A lone threonine in a run of glycines marks the site considered here, on a bacterial dinitrogenase iron-molybdenum cofactor biosynthesis domain-containing protein. Beside its loop lie helices mixing asparagines with hydrophobic side chains. The binder is a nanobody, numbered sequentially along its chain. All structures and binding effects below come from computation rather than experiment.

Target: MKIFIAGKGKSLNEMVDDRFARCGYFVTYDTEKRDIVSFEENPYKEGTGGVGVKVANYIINNGFEAAIGPEPGPNSANILKEAGIKVYVFHGHIQDAVESFLKENEK

Starting nanobody: QVQLQESGGGLVQAGGSLRLSCAASGSISGKRFDGWYRQAPGKEREFVATIFSSGSTDYADSVKGRFTISRDNAKNTVYLQMNSLKPEDTAVYYCAVYLLVRGERLLLKEYWGQGTQVTVSS

Co-folded model of the target and the binder:
Amino acid sequence: MKIFIAGKGKSLNEMVDDRFARCGYFVTYDTEKRDIVSFEENPYKEGTGGVGVKVANYIINNGFEAAIGPEPGPNSANILKEAGIKVYVFHGHIQDAVESFLKENEK
Amino acid sequence: QVQLQESGGGLVQAGGSLRLSCAASGSISGKRFDGWYRQAPGKEREFVATIFSSGSTDYADSVKGRFTISRDNAKNTVYLQMNSLKPEDTAVYYCAVYLLVRGERLLLKEYWGQGTQVTVSS
Repeated sequence: MKIFIAGKGKSLNEMVDDRFARCGYFVTYDTEKRDIVSFEENPYKEGTGGVGVKVANYIINNGFEAAIGPEPGPNSANILKEAGIKVYVFHGHIQDAVESFLKENEK
Repeated sequence: QVQLQESGGGLVQAGGSLRLSCAASGSISGKRFDGWYRQAPGKEREFVATIFSSGSTDYADSVKGRFTISRDNAKNTVYLQMNSLKPEDTAVYYCAVYLLVRGERLLLKEYWGQGTQVTVSS
């Protein structure tokens, strides 16, 4: 399954960002491949037009089944909850976030 | 498909109030969120307010305490009550409706109105 990670940078040694919808990078982890398949610079991070909605839209419409990041703002949190996409709150390196997620989900 | 019609814009003095309406028509099913956005000349469109299917709300910091979003499900209409208006509130106001739709896959569909002008004179 595909997991969204709100990343600060484009390396496993970078941190999970402290902002969900304004994170530096959209990180895609594939649990079947057991690998990060992409780092994409967040095109919405400096916008004014409902960034939380836009990032939730990205997560839903790209088929992510879960997300890892800081506590999301109200727009992202509510939309993802309605979509049944759980946000795993994590503070630390992206590598450790992936390992923590896999242990919790026995993968 | 969903069609949106905004109304209630106009010219108002600073300190005044205005109520915008957005009537939705067409096939609406599933989980629904409604929002208001605004765009001043030469600026990016910015978020104003959201009301979720639960009825909970979120506001931009610049409008908190002055604007109230609400929804009348029986009339299929969303409102924006704007109080204590300032010249910087001058913009075209757009309503948006978001639908969480389940088909072959889950999608969040987005619909926009054509906008209504709000002008606040000093």

At the start, the binder's framework hydrogen-bonds to that threonine, Thr48. CDR1 and CDR2 meet the target's Pro74 to Glu82, while CDR3 lies along its Val53 to Asn61 and reaches Ala83. Each round mutates the best design so far, called the template.

In round 1, Arg105Tyr is predicted to be very harmful. The CDR3 arginine hydrogen-bonds to the backbone of the target's Asn61, whereas the variant cannot be placed reliably on the target. A rigid ring probably cannot imitate arginine's long, flexible reach.

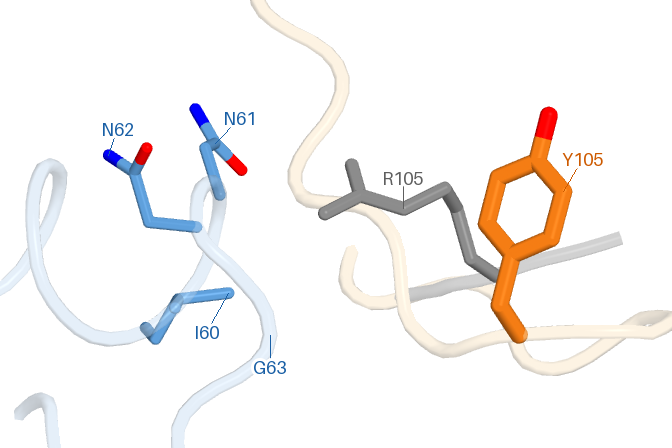
Arg105Tyr beside the target's Ile60 to Gly63, with the old side chain gray, the new one orange and target residues blue. Here and below, any dashes link polar atoms that lie close in one sampled model; the text goes by what most predictions agree on, which may be fewer bonds.

Round 2, Ser53Asp + Leu108Lys + Glu110Thr, underperforms badly in silico. In the template, Ser53 hydrogen-bonds to the target's Glu82, Leu108 rests on its Asn57 and Ile60, and Glu110 only grazes Asn57. No dependable binding mode emerges. An acid facing glutamate and a charge beside isoleucine are both suspects, but they cannot be separated.

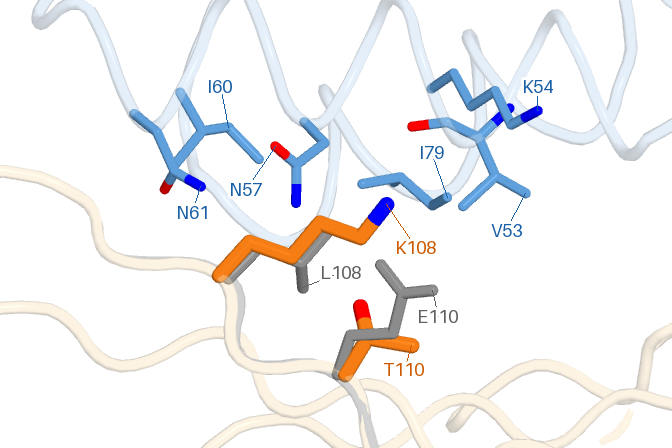
Leu108Lys and Glu110Thr, laid onto the template's pose, near the target's Asn57, Ile60 and Asn61.

Phe52Met, in round 3, is predicted to do serious harm. The CDR2 phenylalanine lies against the target's Asn75 and Asn78, and with methionine the complex becomes uncertain. A flexible chain may be a poor substitute for a flat face against these amides.

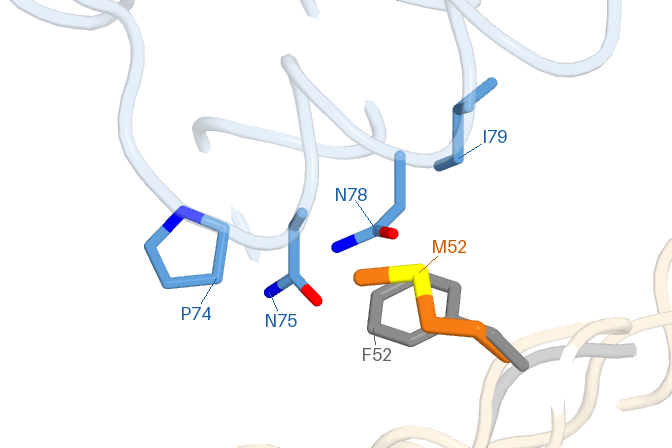
Phe52Met, laid onto the template's pose, with the target's Asn75, Asn78 and Ile79.

Round 4 brings Leu108Val, which outperforms the template in silico and replaces it. Valine still covers the target's Asn57 and Ile60 and keeps a backbone hydrogen bond to Asn61, though not the one to Asn57. The binder's Phe33, Phe47 and Phe52 gain packing on the target's Val53, Asn75 and Ile79 respectively, while Phe33's contact and Lys31's salt bridge with Glu82 disappear. The shorter side chain seems to let the whole nanobody settle differently.

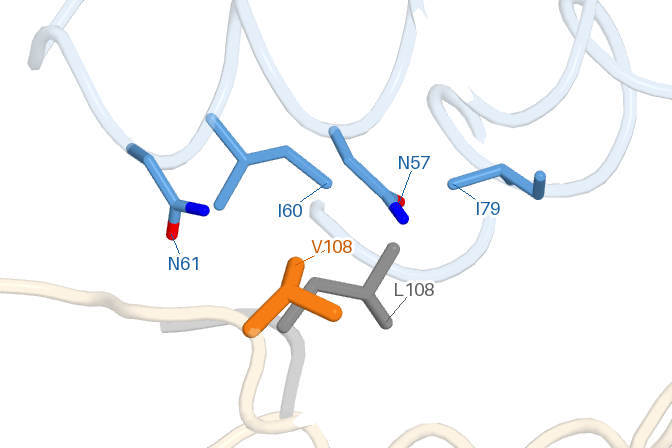
Leu108Val against the target's Asn57, Ile60 and Asn61.

For Ser54Asp in round 5, the prediction is great harm. Either side chain at this CDR2 position only brushes the target's Glu82, but aspartate brings like charges together, which plausibly disturbs the loop. The binder's Thr50 also loses its hydrogen bond to the target's Asn75.

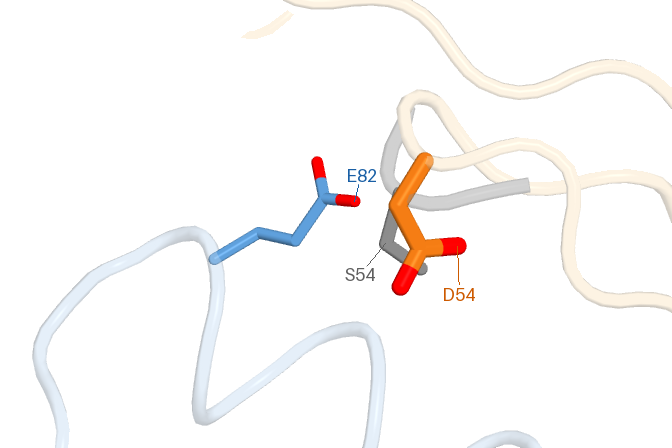
Ser54Asp near the target's Glu82.

Round 6 tries Thr50Arg, which underperforms severely in silico. The CDR2 threonine sits close to the target's Asn75, and the arginine variant finds no convincing placement. There is probably too little room for a long, charged side chain.

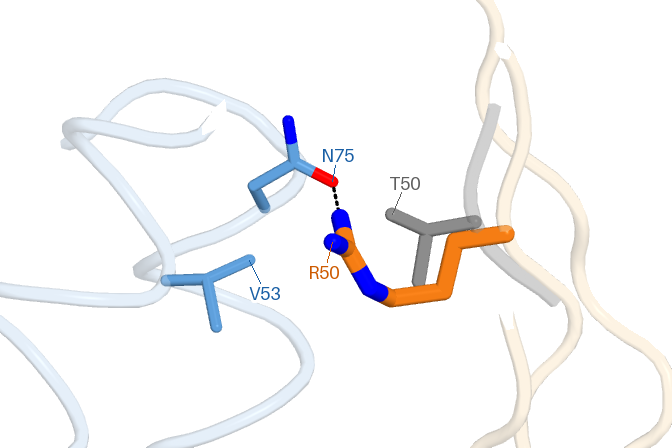
Thr50Arg with the target's Val53 and Asn75.

Phe33Leu, in round 7, is predicted to be highly harmful. This CDR1 ring spans the target's Val53 and Ile79, on neighbouring helices, and with leucine the docking becomes unreliable. Leucine is also hydrophobic, so the ring's reach and shape likely matter.

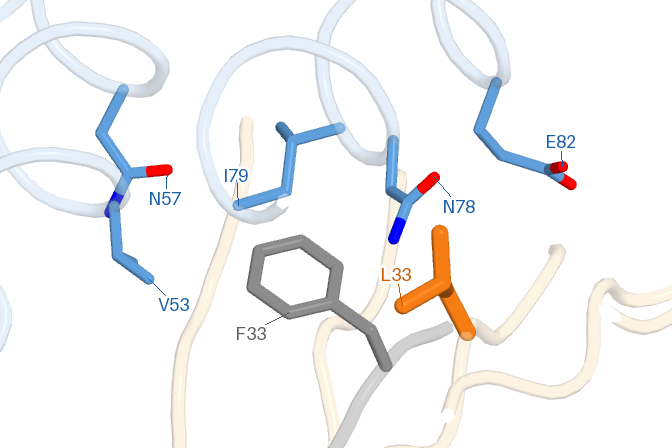
Phe33Leu among the target's Val53, Asn57 and Ile79.

In round 8, Tyr98Gly underperforms by a wide margin in silico. The CDR3 tyrosine covers the target's Val53, and the variant has no well-defined bound position. Glycine removes that cover and may also loosen the base of the loop.

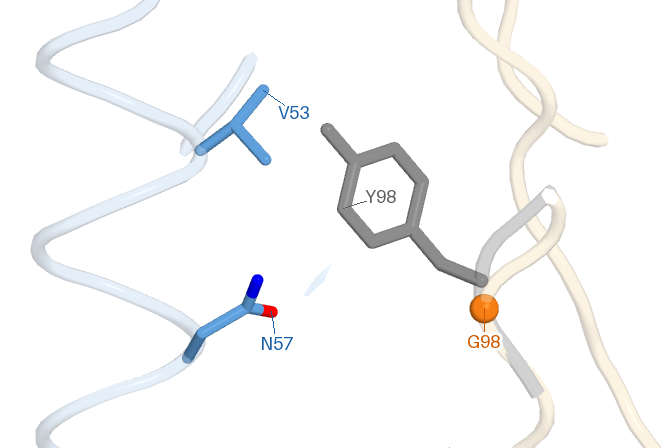
Tyr98Gly facing the target's Val53 and Asn57.

Round 9 combines Phe52Tyr + Asp58Ala + Arg102Glu and is predicted to be very harmful. The template's Phe52 lies on the target's Asn75, Asn78 and Ile79, its Asp58 touches Pro74 and hydrogen-bonds to Asn75, and its Arg102 has no lasting partner. The variant yields no trustworthy complex. A crowded hydroxyl or a missing hydrogen bond could be responsible, but no mutation is isolated.

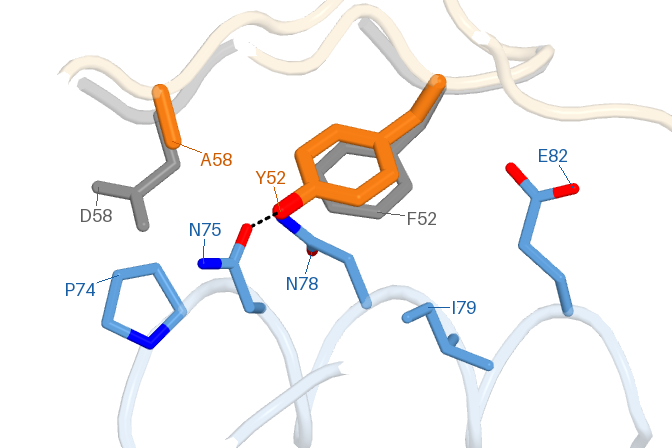
Phe52Tyr and Asp58Ala with the target's Pro74, Asn75, Asn78 and Ile79.

With Phe52Leu, round 10 underperforms heavily in silico. The ring's fit over the target's Asn75, Asn78 and Ile79 gives way to an uncertain placement. As with methionine, hydrophobicity alone appears insufficient.

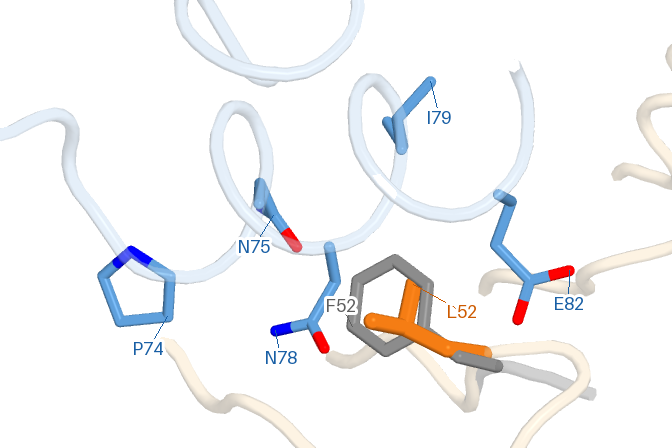
Phe52Leu, laid onto the template's pose, near the target's Asn75, Asn78 and Ile79.

Tyr98Phe, in round 11, is predicted to be harmless, though no gain, so tyrosine stays. Both rings press on the target's Val53. Set beside the glycine result, this suggests that the ring does the work and the hydroxyl is dispensable.

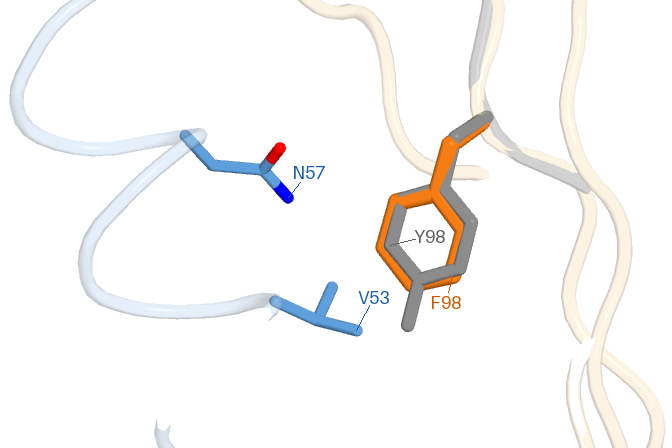
Tyr98Phe with the target's Val53 and Asn57.

Round 12, Phe33Tyr + Asp58Ser + Leu107Ser, is predicted to be helpful, and all three pass into the template. Tyr33 stays on the target's Ile79 and trades packing on Val53 for a hydrogen bond to Asn57. Ser58 keeps aspartate's contact with Pro74 and hydrogen bond to Asn75, without the charge. Ser107 only skims the target's Ile60 and Asn61, where leucine leaned on Asn61. The binder's Thr50 and Ser53 lose their hydrogen bonds to Asn75 and Glu82, so neither bond seems essential. Tyrosine's new bond is an appealing explanation, but the credit belongs to the set.

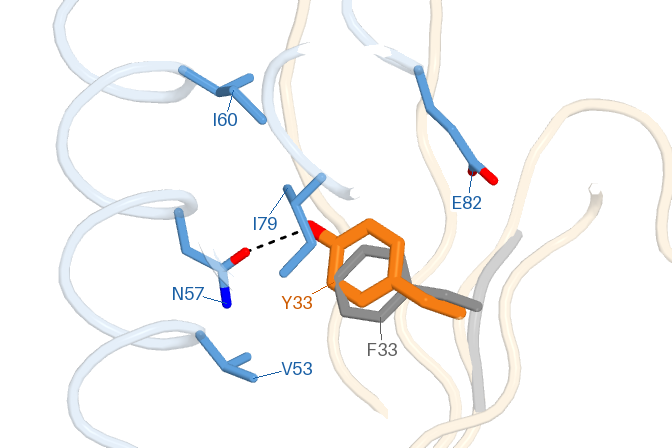
Phe33Tyr among the target's Val53, Asn57 and Ile79.

In round 13, Ser56Ile performs about level with the template in silico and is not kept. Both side chains merely graze the target's Asn78, so the extra bulk finds little to cover. Elsewhere, the binder's Tyr98 gains packing on the target's Asn57 while Phe52 loses it on Asn75.

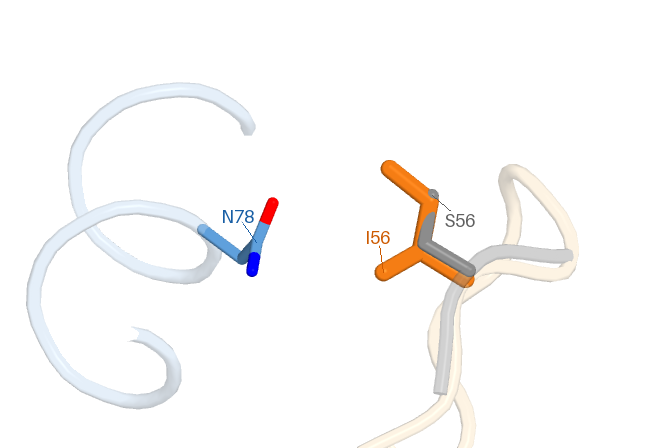
Ser56Ile near the target's Asn78.

The prediction for Ser107Tyr in round 14 is neutral, and serine remains. Large or small, this CDR3 side chain hardly meets the target's Ile60 and Asn61, which suggests a tolerant position at the rim.

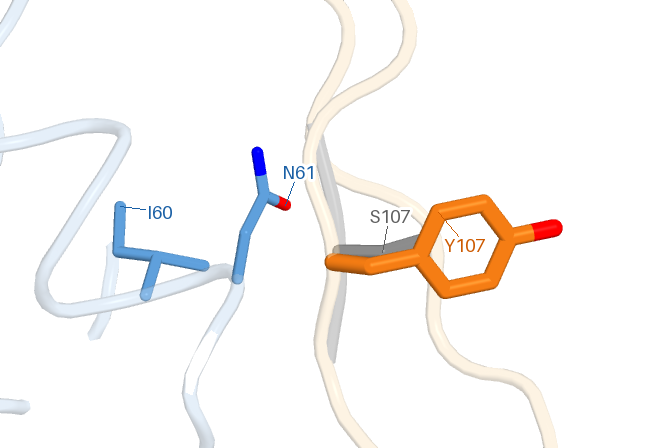
Ser107Tyr beside the target's Ile60 and Asn61.

Round 15 tests Phe52His, predicted to be strongly harmful. Histidine offers a flat ring for the target's Asn75, Asn78 and Ile79, yet the modelled complex is unreliable. With methionine and leucine also falling short, the position seems to need a ring that is both broad and nonpolar.

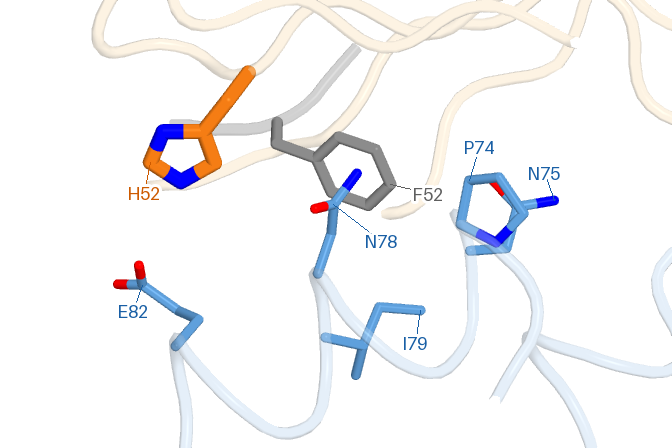
Phe52His with the target's Asn75, Asn78 and Ile79.

Val108Leu, the reversal in round 16, underperforms sharply in silico. Leucine touches the target's Asn57 and Asn61 but gives up valine's packing on Ile60 and backbone hydrogen bond to Asn61. Far away, the binder's Tyr37 and Arg45 lose contacts with the target's Thr48 and Gly49 loop, although Ser53 regains its bond to Glu82. Echoing round 4, a little extra length here appears to shift the entire binder.

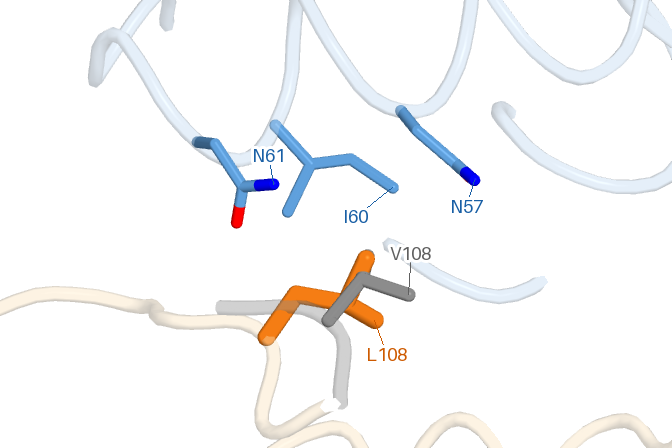
Val108Leu against the target's Asn57, Ile60 and Asn61.

In round 17, Arg32Tyr + Thr50Leu + Arg102Phe is predicted to be harmful. Leu50 packs against the target's Val53 and Asn75, which threonine only brushed, while neither new ring keeps the arginines' faint contacts with Glu82 and Ala83. The binder's Ser53 bonds to Glu82 again, but Lys31 leaves that residue, and Tyr37 and Arg45 lose contacts with Gly49 and Thr48. Extra local packing may come at the expense of the framework's grip, though no single mutation can be blamed.

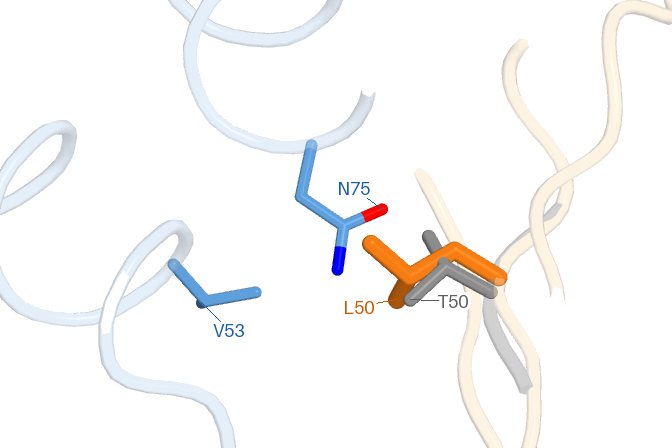
Thr50Leu with the target's Val53 and Asn75.

Round 18, Ser58Val, outperforms the template in silico and is adopted. Valine gives up serine's hydrogen bond to the target's Asn75 and packs on both Pro74 and Asn75. The binder's Thr50 resumes hydrogen bonding to Asn75, and Phe52 now reaches the target's Glu82. A small hydrophobic group probably suits the proline ring, while a neighbour satisfies the amide.

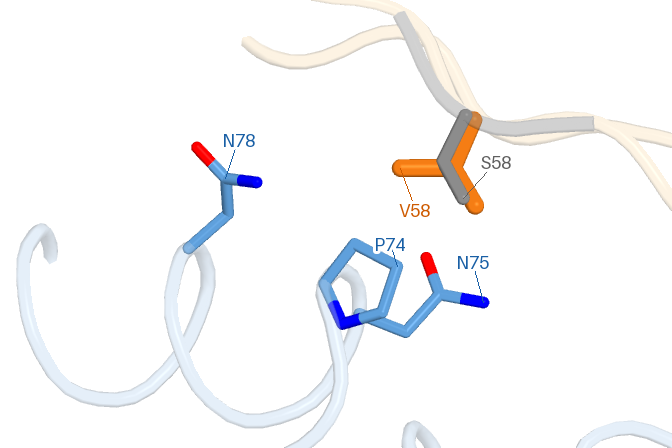
Ser58Val with the target's Pro74, Asn75 and Asn78.

The best design overall carries Phe33Tyr + Asp58Val + Leu107Ser + Leu108Val. It far outperforms the starting nanobody in silico, and its interface is predicted with confidence.

Final nanobody: QVQLQESGGGLVQAGGSLRLSCAASGSISGKRYDGWYRQAPGKEREFVATIFSSGSTVYADSVKGRFTISRDNAKNTVYLQMNSLKPEDTAVYYCAVYLLVRGERLSVKEYWGQGTQVTVSS

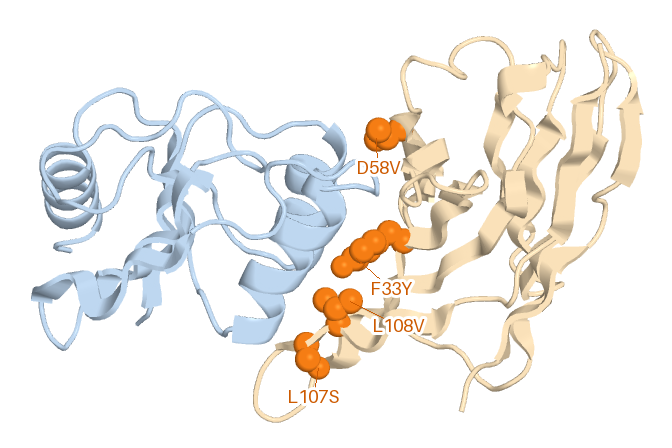
The final complex, with the target pale blue, the binder pale orange and side chains that differ from the start as orange spheres.

For this target, the predictions favor a binder built around three aromatic side chains. Phenylalanine at 52 covers the target's Asn75, Asn78, Ile79 and Glu82. Tyrosine at 33 lies on Ile79 and hydrogen-bonds to Asn57, and either tyrosine or phenylalanine at 98 covers Val53. Around these, they favor compact, branched residues: valine at 108 against the target's Asn57 and Ile60, valine at 58 against Pro74, and threonine at 50 beside Asn75. The binder's Leu100 and Leu106 on the target's Ile60 and Ala83, and its framework on the Thr48 loop, also carry the modelled interface, though they were never mutated.

Binder positions 56 and 107 look permissive. The predictions argue against shrinking the key rings, adding length at 108 or a long charged chain at 50, replacing Arg105 with tyrosine, and putting an acid near the target's Glu82.